The starting design was an antibody Fv directed at a VOC family protein from Paenibacillus. Every structure and binding effect described here was computed, and however plausible, none was measured.

Target sequence: MLVKGFNHLTINVKNLDKSLDFYTQILGLMIRHKGNKDPYLEWGTAWICLVEQENYSENIERKLGFDHIAFYIEEEYFMDAVKVLQENEVHIVRGPIQRGLGWTINFLDPDGIQLELHTSNLEERMKIWK

Starting design: VH: QVQLQQSGPELVRPGASVKMSCKASGYTFTSYFIHWVKQRPGQALEWIGMIGVKTGIATLNQKFRGKATLNVDKSSNTAYMQLSSLTSEDSAVYYCARYSALKLYWGQGTTLTVSS VL: DIQMTQSPASLSASVGETVTITCRASENIGLLLTWYQQKQGKSPQLLVYNADDLAEGVPSRFSGSGSGTQFSLKINSLQPEDFGGYFCQHIQNRILTFGGGTKLEVK

The predicted pose of the binder on its target:
């Protein structure tokens, strides 16, 4: 099985307009395709789809499954990103915090999906764990 | 209905300061940013800056640093812009606007005339 | 910073004609491009947002198109009330950027 890497993430959102404001204006994602209530967004090289599901129930109880997803950010832009998240009163789960030689911050989107910005990568992380 | 009601026309002398207001109604004032925009007669619109209503934190276009000061009063649902050291170049219509759902909602504008 | 270059700066046309106004972005902005009409002495009025979504109450003779760096506003079969100003707008990271504007005048 020859997998070449991560392709895209799809997120169910309760209110597409609210989510688009968050992803495009706070996080700075570009809208590449509108779809029928399922726009494709771009964040650097990452492809993110939002799908409006206004009838889905929100489940805030802890359970097994998806916890969060992390995106790479260059270290020189990390503290500017932290400032943007704080100034827009984004729900910060944890950070900014140093993880080995890298920095991380974890936060929630409007529907409680946890996102992370990380300045390091697996190769650098493994150097510390030898 | 979302409404942004701006203060009336101002006629001022060079070197003075002026403060104009933008009163919001029809939405939760603290949930959105307020943008300020300048338009000189016959010219394009220029972004002055924006202010986060909940935090009171402003971001200004570099061109307007030292010229404009943005503030909010949450108790009256009102945003304010002060312009200082006025010159004839500041004669313009000034708009406030709120961004939401991929759209801007505009106030009616405040006309400023700087004349000796 | 993103720059929006709008053309033409002025345009003369007759009632019943079809006109097209363009905006070029200095870099790829995806679909987040908005068109406004502005009558003299009035605040801007929304025509098209998200490149080609017609705002409520806007006549179907208006249409937007484009993506990336190139965008157009088309007005079919001009009516007397269509003469006035038009401009494009983009917003990125809460920074507003405006095109230079187009004055549409009766010939």
């Amino acid at each position: 099985m020859l997998v070449k890497g991560f392709n895209h993430l799809t997120i169910n959102v309760k209110n597409l307009d609210k989510s688009l404001d968050f992803y495009t204006q706070i996080l700075g994602l570009m809208i590449r395709h509108k779809g029928n209530k399922d726009p494709y967004l771009e964040w650097g090289t990452a492809w993110i789809c939002l799908v409006e599901q206004e009838n889905y129930s929100e489940n805030i109880e802890r359970k097994l499954g998806f916890d969060h997803i992390a995106f790479y950010i260059e270290e020189e832009y990390f503290m500017d990103a932290v400032k943007v998240l704080q100034e827009n009163e984004v729900h910060i789960v944890r950070g900014p915090i140093q993880r080995g030689l890298g920095w991380t911050i974890n936060f929630l989107d409007p529907d409680g999906i946890q996102l992370e910005l990380h300045t390091s990568n697996l190769e650098e992380r493994m150097k510390i764990w030898k | 209905q979302v409404q942004l009601q701006q203060s009336g026309p101002e006629l001022v002398r060079p070197g003075a300061s002026v403060k104009m207001s933008c009163k919001a109604s029809g939405y939760t004032f603290t949930s959105y940013f307020i943008h300020w925009v300048k338009q000189r007669p016959g010219q394009a619109l220029e972004w002055i800056g924006m202010i986060g209503v909940k935090t009171g934190i402003a971001t200004l276009n570099q061109k307007f640093r030292g010229k404009a000061t943005l503030n909010v009063d949450k108790s009256s649902n009102t945003a304010y812009m002060q312009l200082s050291s006025l010159t004839s170049e500041d004669s313009a219509v000034y708009y406030c606007a709120r961004y939401s759902a991929l759209k801007l909602y505009w106030g009616q504008g405040t006309t400023l005339t700087v004349s000796s | 910073d993103i720059q929006m270059t709008q053309s033409p700066a002025s345009l003369s046309a007759s009632v019943g004609e079809t006109v097209t106004i363009t905006c070029r972005a200095s870099e790829n902005i995806g679909l987040l491009l908005t068109w406004y009409q502005q009558k003299q002495g009035k605040s801007p009025q929304l025509l098209v947002y998200n490149a080609d979504d017609l705002a409520e109450g806007v006549p179907s003779r208006f249409s937007g198109s484009g993506s990336g760096t190139q965008f157009s506003l088309k007005i079919n079969s001009l009516q007397p009330e269509d003469f006035g100003g038009y401009f494009c707008q983009h917003i990125q990271n809460r920074i507003l950027t405006f095109g230079g504007g187009t004055k549409l005048e009766v010939k």

Residues are numbered sequentially along each chain, without an antibody numbering scheme.

The light chain lay against a target strand, where light L31 formed a backbone-to-backbone hydrogen bond with target I31 and packed along target I31 through K34. Light N28 touched target M30, and light D52 and D53 formed salt bridges with target K34. On a neighboring helix, heavy Y99, light I91 and light R94 surrounded target Q25, while heavy A101 met target D17 and D21. Heavy K54, T55 and I57 covered target E87 and E89.

Each mutant was built on and compared with the reference, meaning the best design up to that point.

## Mutant 1: light L32I

In simulations of the complex, light L32I was predicted to bind far less favorably than the reference. The leucine, in CDR-L1, had only grazed target T24 and Q25, and with isoleucine no reliable pose emerged. Isoleucine is just as hydrophobic but branches next to the backbone, which may have crowded the loop beside its hydrogen bond to the target strand.

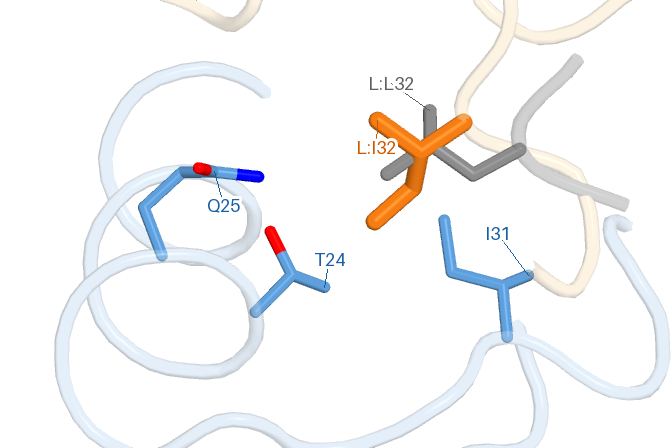
Light L32I beside target T24, Q25 and I31, with the old side chain in gray, the new one in orange and target residues in blue. Dashes in these pictures mark polar contacts in a single prediction; the text follows the consensus of the predictions, so the two can differ.

## Mutant 2: heavy K54R

Heavy K54R appeared to leave predicted binding about the same. In CDR-H2, arginine packed on target E89 and formed a salt bridge with it, just as lysine had. Either long, positive side chain seemed to suit this acidic loop residue. The reference kept its lysine.

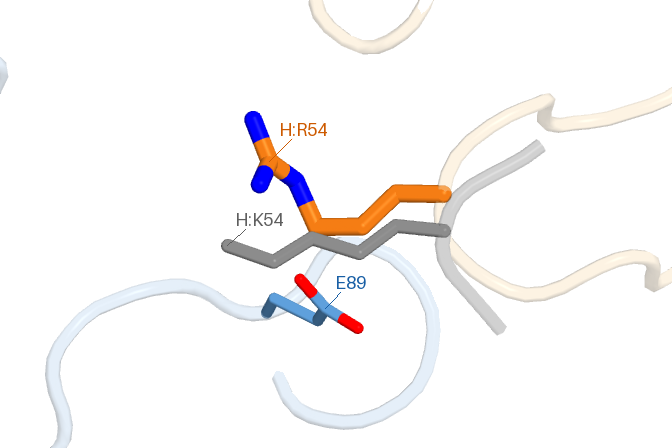
Heavy K54R with target E89.

## Mutant 3: light G30A

Light G30A left the modelled hold on the target far looser. The CDR-L1 glycine had made slight contact with target M30 and I31, and the alanine mutant could not be placed with confidence. A methyl group is a small addition, so the loop may have needed either very close approach here or a backbone conformation that favors glycine.

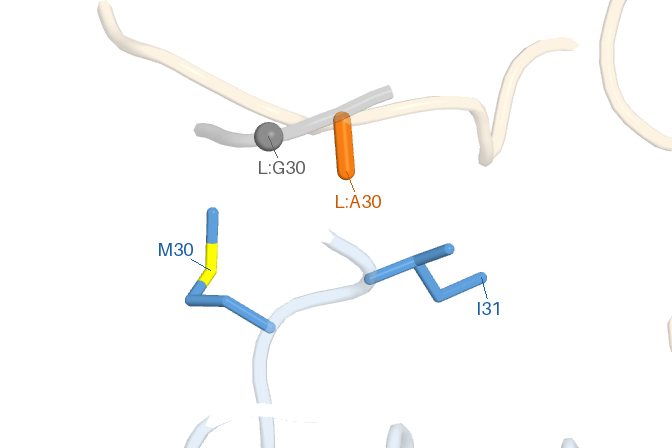
Light G30A next to target M30 and I31.

## Mutant 4: heavy A101S with light R94N

The predicted binding of heavy A101S with light R94N was judged better, and this mutant became the reference. In CDR-H3, serine kept alanine's packing on target D17 and its backbone hydrogen bond to target D21, and added a hydrogen bond to D17. A small hydroxyl is a natural partner for a carboxylate.

In CDR-L3, asparagine kept arginine's packing and backbone hydrogen bond at target Q25 but gave up a hydrogen bond to target N88. The serine's new bond was a plausible source of the gain, although neither change was made alone.

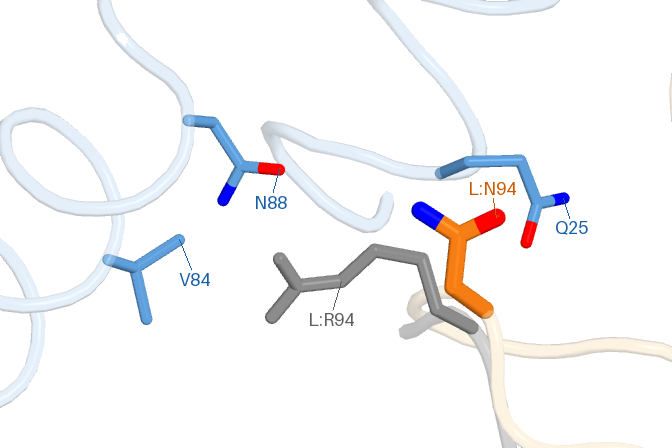
Light R94N with target Q25, V84 and N88.

## Mutant 5: light G30F

With light G30F, recognition of the target was predicted to deteriorate sharply. Glycine's glancing contact with target M30 and I31 gave way to a complex with no dependable pose. Since both a methyl group and an aromatic ring had fared badly, the trouble probably lay in having any side chain here.

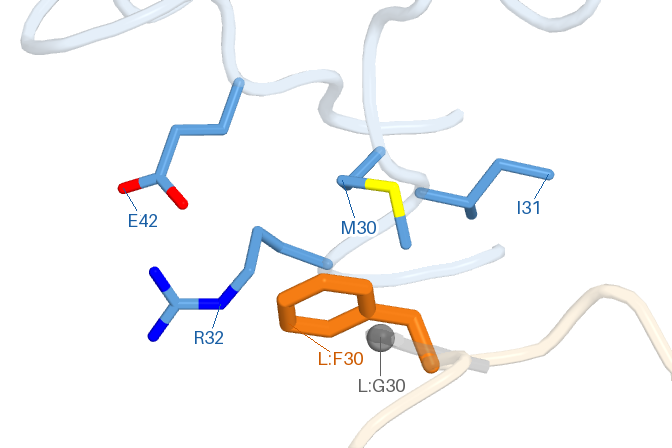
Light G30F among target M30, I31, R32 and E42.

## Mutant 6: light L31E with light N94S

The computed grip of the light L31E/N94S mutant loosened greatly, and no trustworthy pose was found. Light L31 had packed along target I31 through K34 while pairing with the strand backbone, and light N94 had packed on and hydrogen-bonded to target Q25. Glutamate might seem a match for target R32 and K34, but it put a charge where a hydrophobic side chain had lain. That was a likely cost, though it could not be separated from the serine's effect.

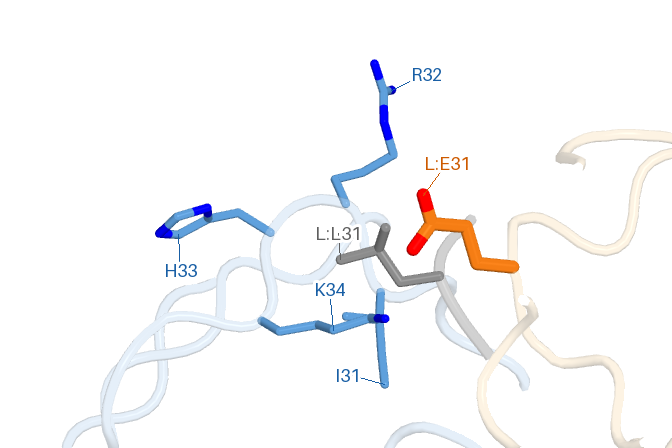
Light L31E along target I31, R32, H33 and K34.

## Mutant 7: light I91G

Light I91G was predicted to bind less favorably than the reference. Removing this CDR-L3 side chain traded its packing on target Q25 for a backbone hydrogen bond to the same residue. Heavy Y99 also gained a hydrogen bond to target Q25 and light L32 settled onto target T24 and I31, while light N93 lost its backbone hydrogen bond to Q25. The new contacts apparently did not repay these losses, and glycine may also have made the loop too flexible.

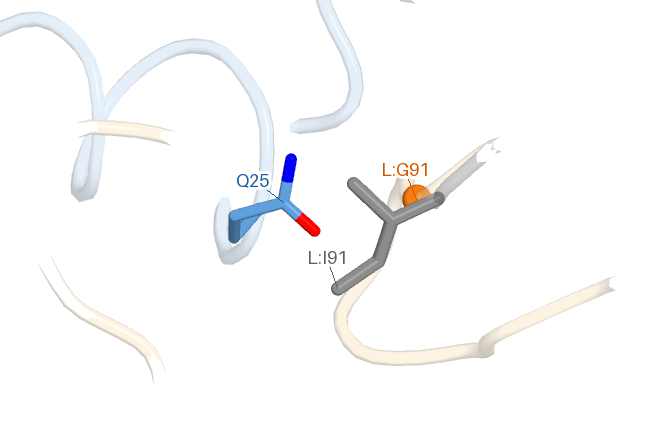
Light I91G with target Q25.

## Mutant 8: heavy S101R

Heavy S101R appeared to impair binding in the model. Arginine retained the packing on target D17 and the backbone hydrogen bond to target D21, but lost serine's hydrogen bond to D17. Despite the two nearby aspartates, it formed no salt bridge. A short donor seemed to fit this helix face better than a long, positive one.

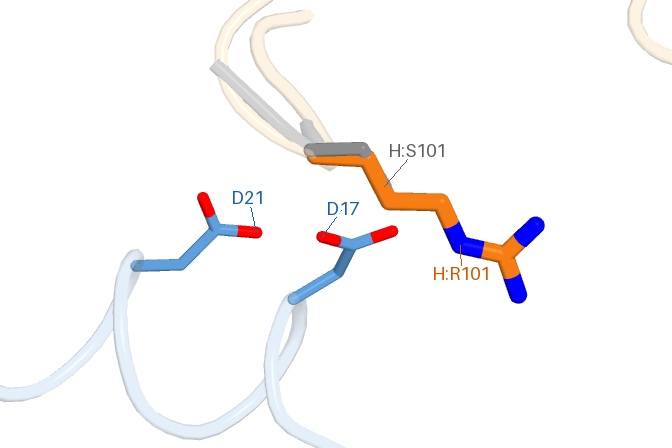
Heavy S101R beside target D17 and D21.

## Mutant 9: light L32M

Light L32M tightened the predicted hold on the target and was carried forward as the new reference. Leucine had only brushed target T24, Q25 and I31, whereas methionine packed on target T24, M30 and I31, spanning helix and strand. Heavy Y99 gained a hydrogen bond to target Q25, and light N93 gained a backbone-to-backbone one with target T24, although heavy L102 lost its packing on target L20. A flexible, unbranched side chain probably reached a surface that neither leucine nor isoleucine fitted well.

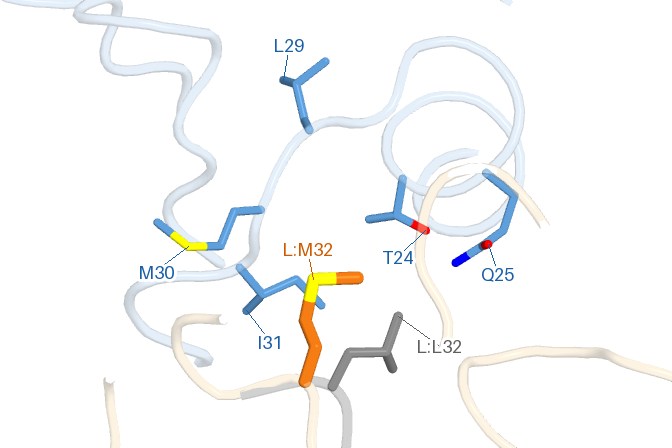
Light L32M with target T24, Q25, L29, M30 and I31.

## Mutant 10: heavy Y99N with light L31I

Computed binding for heavy Y99N with light L31I was judged far worse, and the complex had no reliable pose. Heavy Y99, in CDR-H3, had packed on target D21 and Q25 and hydrogen-bonded to Q25, while light L31 had anchored the strand contact. One change removed an aromatic ring and the other reshaped that anchor, but the lost contacts could not be traced to either.

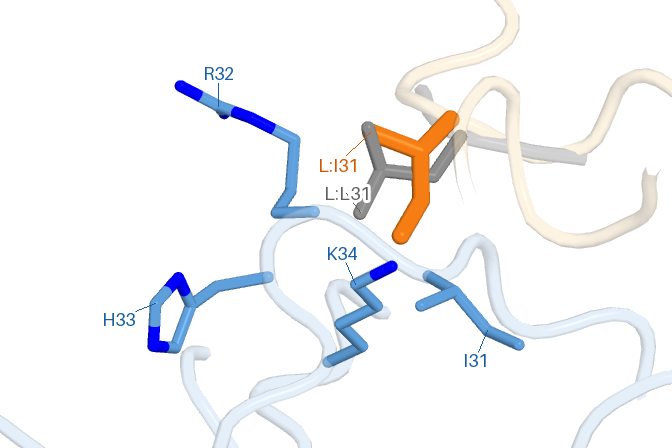
Light L31I with target I31, R32, H33 and K34, the mutant laid onto the earlier design's pose.

## Mutant 11: heavy V53L with heavy Y99N

Recognition was expected to deteriorate greatly with heavy V53L/Y99N. The antibody adopted a different pose, in which heavy N99 merely grazed target M30, in place of tyrosine's contacts with target D21 and Q25. In CDR-H2, heavy V53 had made no steady contact, and its leucine replacement only brushed target Q25. Neither new side chain found a substantial partner, and which one caused the shift was unclear.

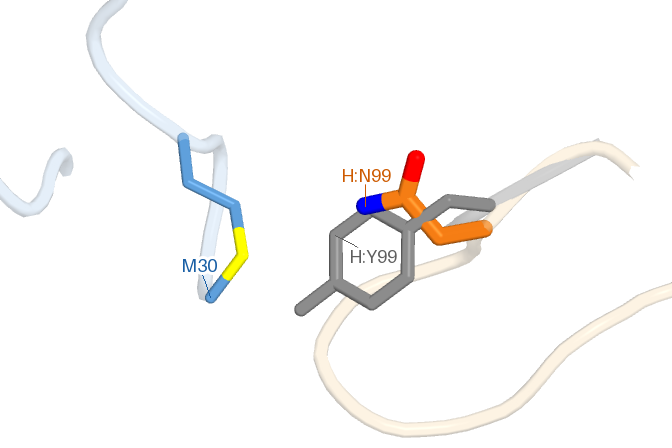
Heavy Y99N with target M30, the old binder laid onto the new pose.

## Mutant 12: heavy S100N/S101I with light Q92S

The modelled grip of heavy S100N/S101I with light Q92S loosened sharply, leaving no credible pose. Heavy S100 had lightly touched target D21, heavy S101 had hydrogen-bonded to target D17 and D21, and light Q92 had packed on target G28 and hydrogen-bonded to its backbone. Isoleucine lacks serine's hydroxyl, and serine lacks glutamine's reach, so two polar contacts were probably at risk. No single change could be blamed.

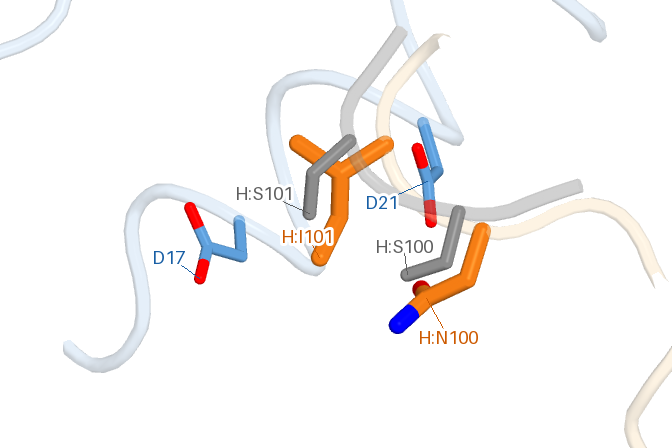
Heavy S100N/S101I near target D17 and D21.

## Mutant 13: heavy S101R with light G30M

In simulation, heavy S101R with light G30M showed far less favorable computed binding than the reference and could not be positioned confidently. The changes removed the hydroxyl that bonded to target D17 and placed a long side chain where glycine had skimmed target M30 and I31. Arginine alone had been a milder setback on the previous reference, so the methionine probably added to the damage, in keeping with the other replacements of light G30.

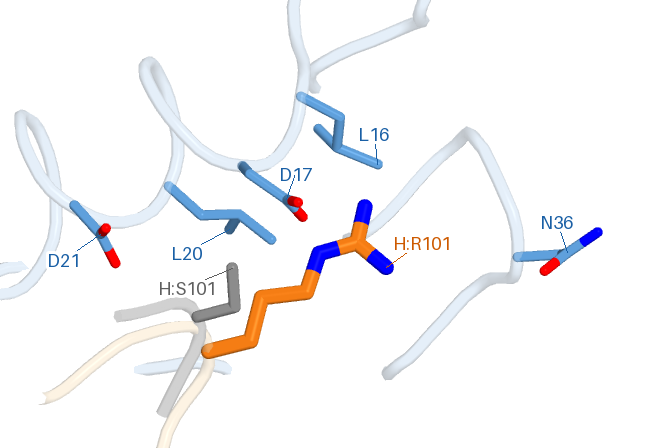
Heavy S101R among target L16, D17, L20, D21 and N36.

## Mutant 14: heavy T55G/Y99N with light L31I

Heavy T55G/Y99N with light L31I appeared to improve predicted binding, and the mutant became the reference. In CDR-H2, glycine gave up threonine's packing on target E89, and heavy N99 only grazed target D21 and Q25. Light I31 preserved leucine's backbone pairing with target I31 and its packing through target K34, while light Q92 gained a hydrogen bond to the backbone of target L29.

This mutant differed from mutant 10 only by heavy T55G, so that change reversed the outcome in this background. The contacts did not explain why, though glycine may have let CDR-H2 relax.

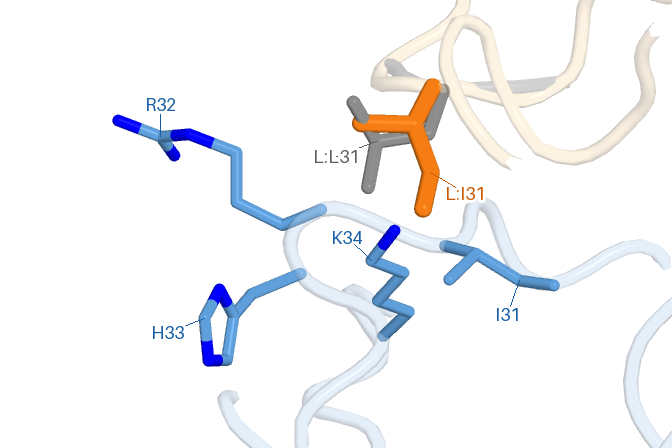
Light L31I against target I31, R32, H33 and K34.

## The final design

Mutant 14 was the best design overall, with a confidently modelled interface and far better predicted binding than the start. It carried heavy T55G/Y99N/A101S and light L31I/L32M/R94N.

Final design: VH: QVQLQQSGPELVRPGASVKMSCKASGYTFTSYFIHWVKQRPGQALEWIGMIGVKGGIATLNQKFRGKATLNVDKSSNTAYMQLSSLTSEDSAVYYCARNSSLKLYWGQGTTLTVSS VL: DIQMTQSPASLSASVGETVTITCRASENIGIMLTWYQQKQGKSPQLLVYNADDLAEGVPSRFSGSGSGTQFSLKINSLQPEDFGGYFCQHIQNNILTFGGGTKLEVK

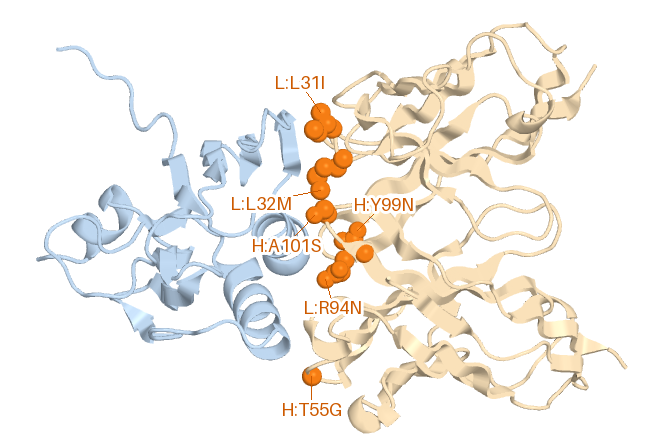
The whole final complex, with the target in pale blue, the binder in pale orange and side chains that differ from the start as orange spheres.

## What the predictions favored

Along the target strand from M30 to H33, the predictions favored glycine at light 30, a hydrophobic residue at light 31 with its backbone paired to target I31, and methionine at light 32 reaching across to target T24. Acidic light D52 and D53 complemented target K34, although neither was varied.

On the helix, they favored a small hydroxyl at heavy 101 for target D17 and isoleucine packing at light 91 for target Q25. Light N93 and N94 added backbone hydrogen bonds there, and light Q92 reached the backbone of target G28 and L29. At target E89, lysine and arginine served equally at heavy 54, though the final lysine kept only its packing.

The changes to avoid were any side chain at light 30, isoleucine at light 32, glycine at light 91 and arginine at heavy 101. Glutamate at light 31 and isoleucine at heavy 101 were suspect, but were tried only in combination. Heavy Y99N and light L31I were favored only together with heavy T55G, so the three are best kept as a set.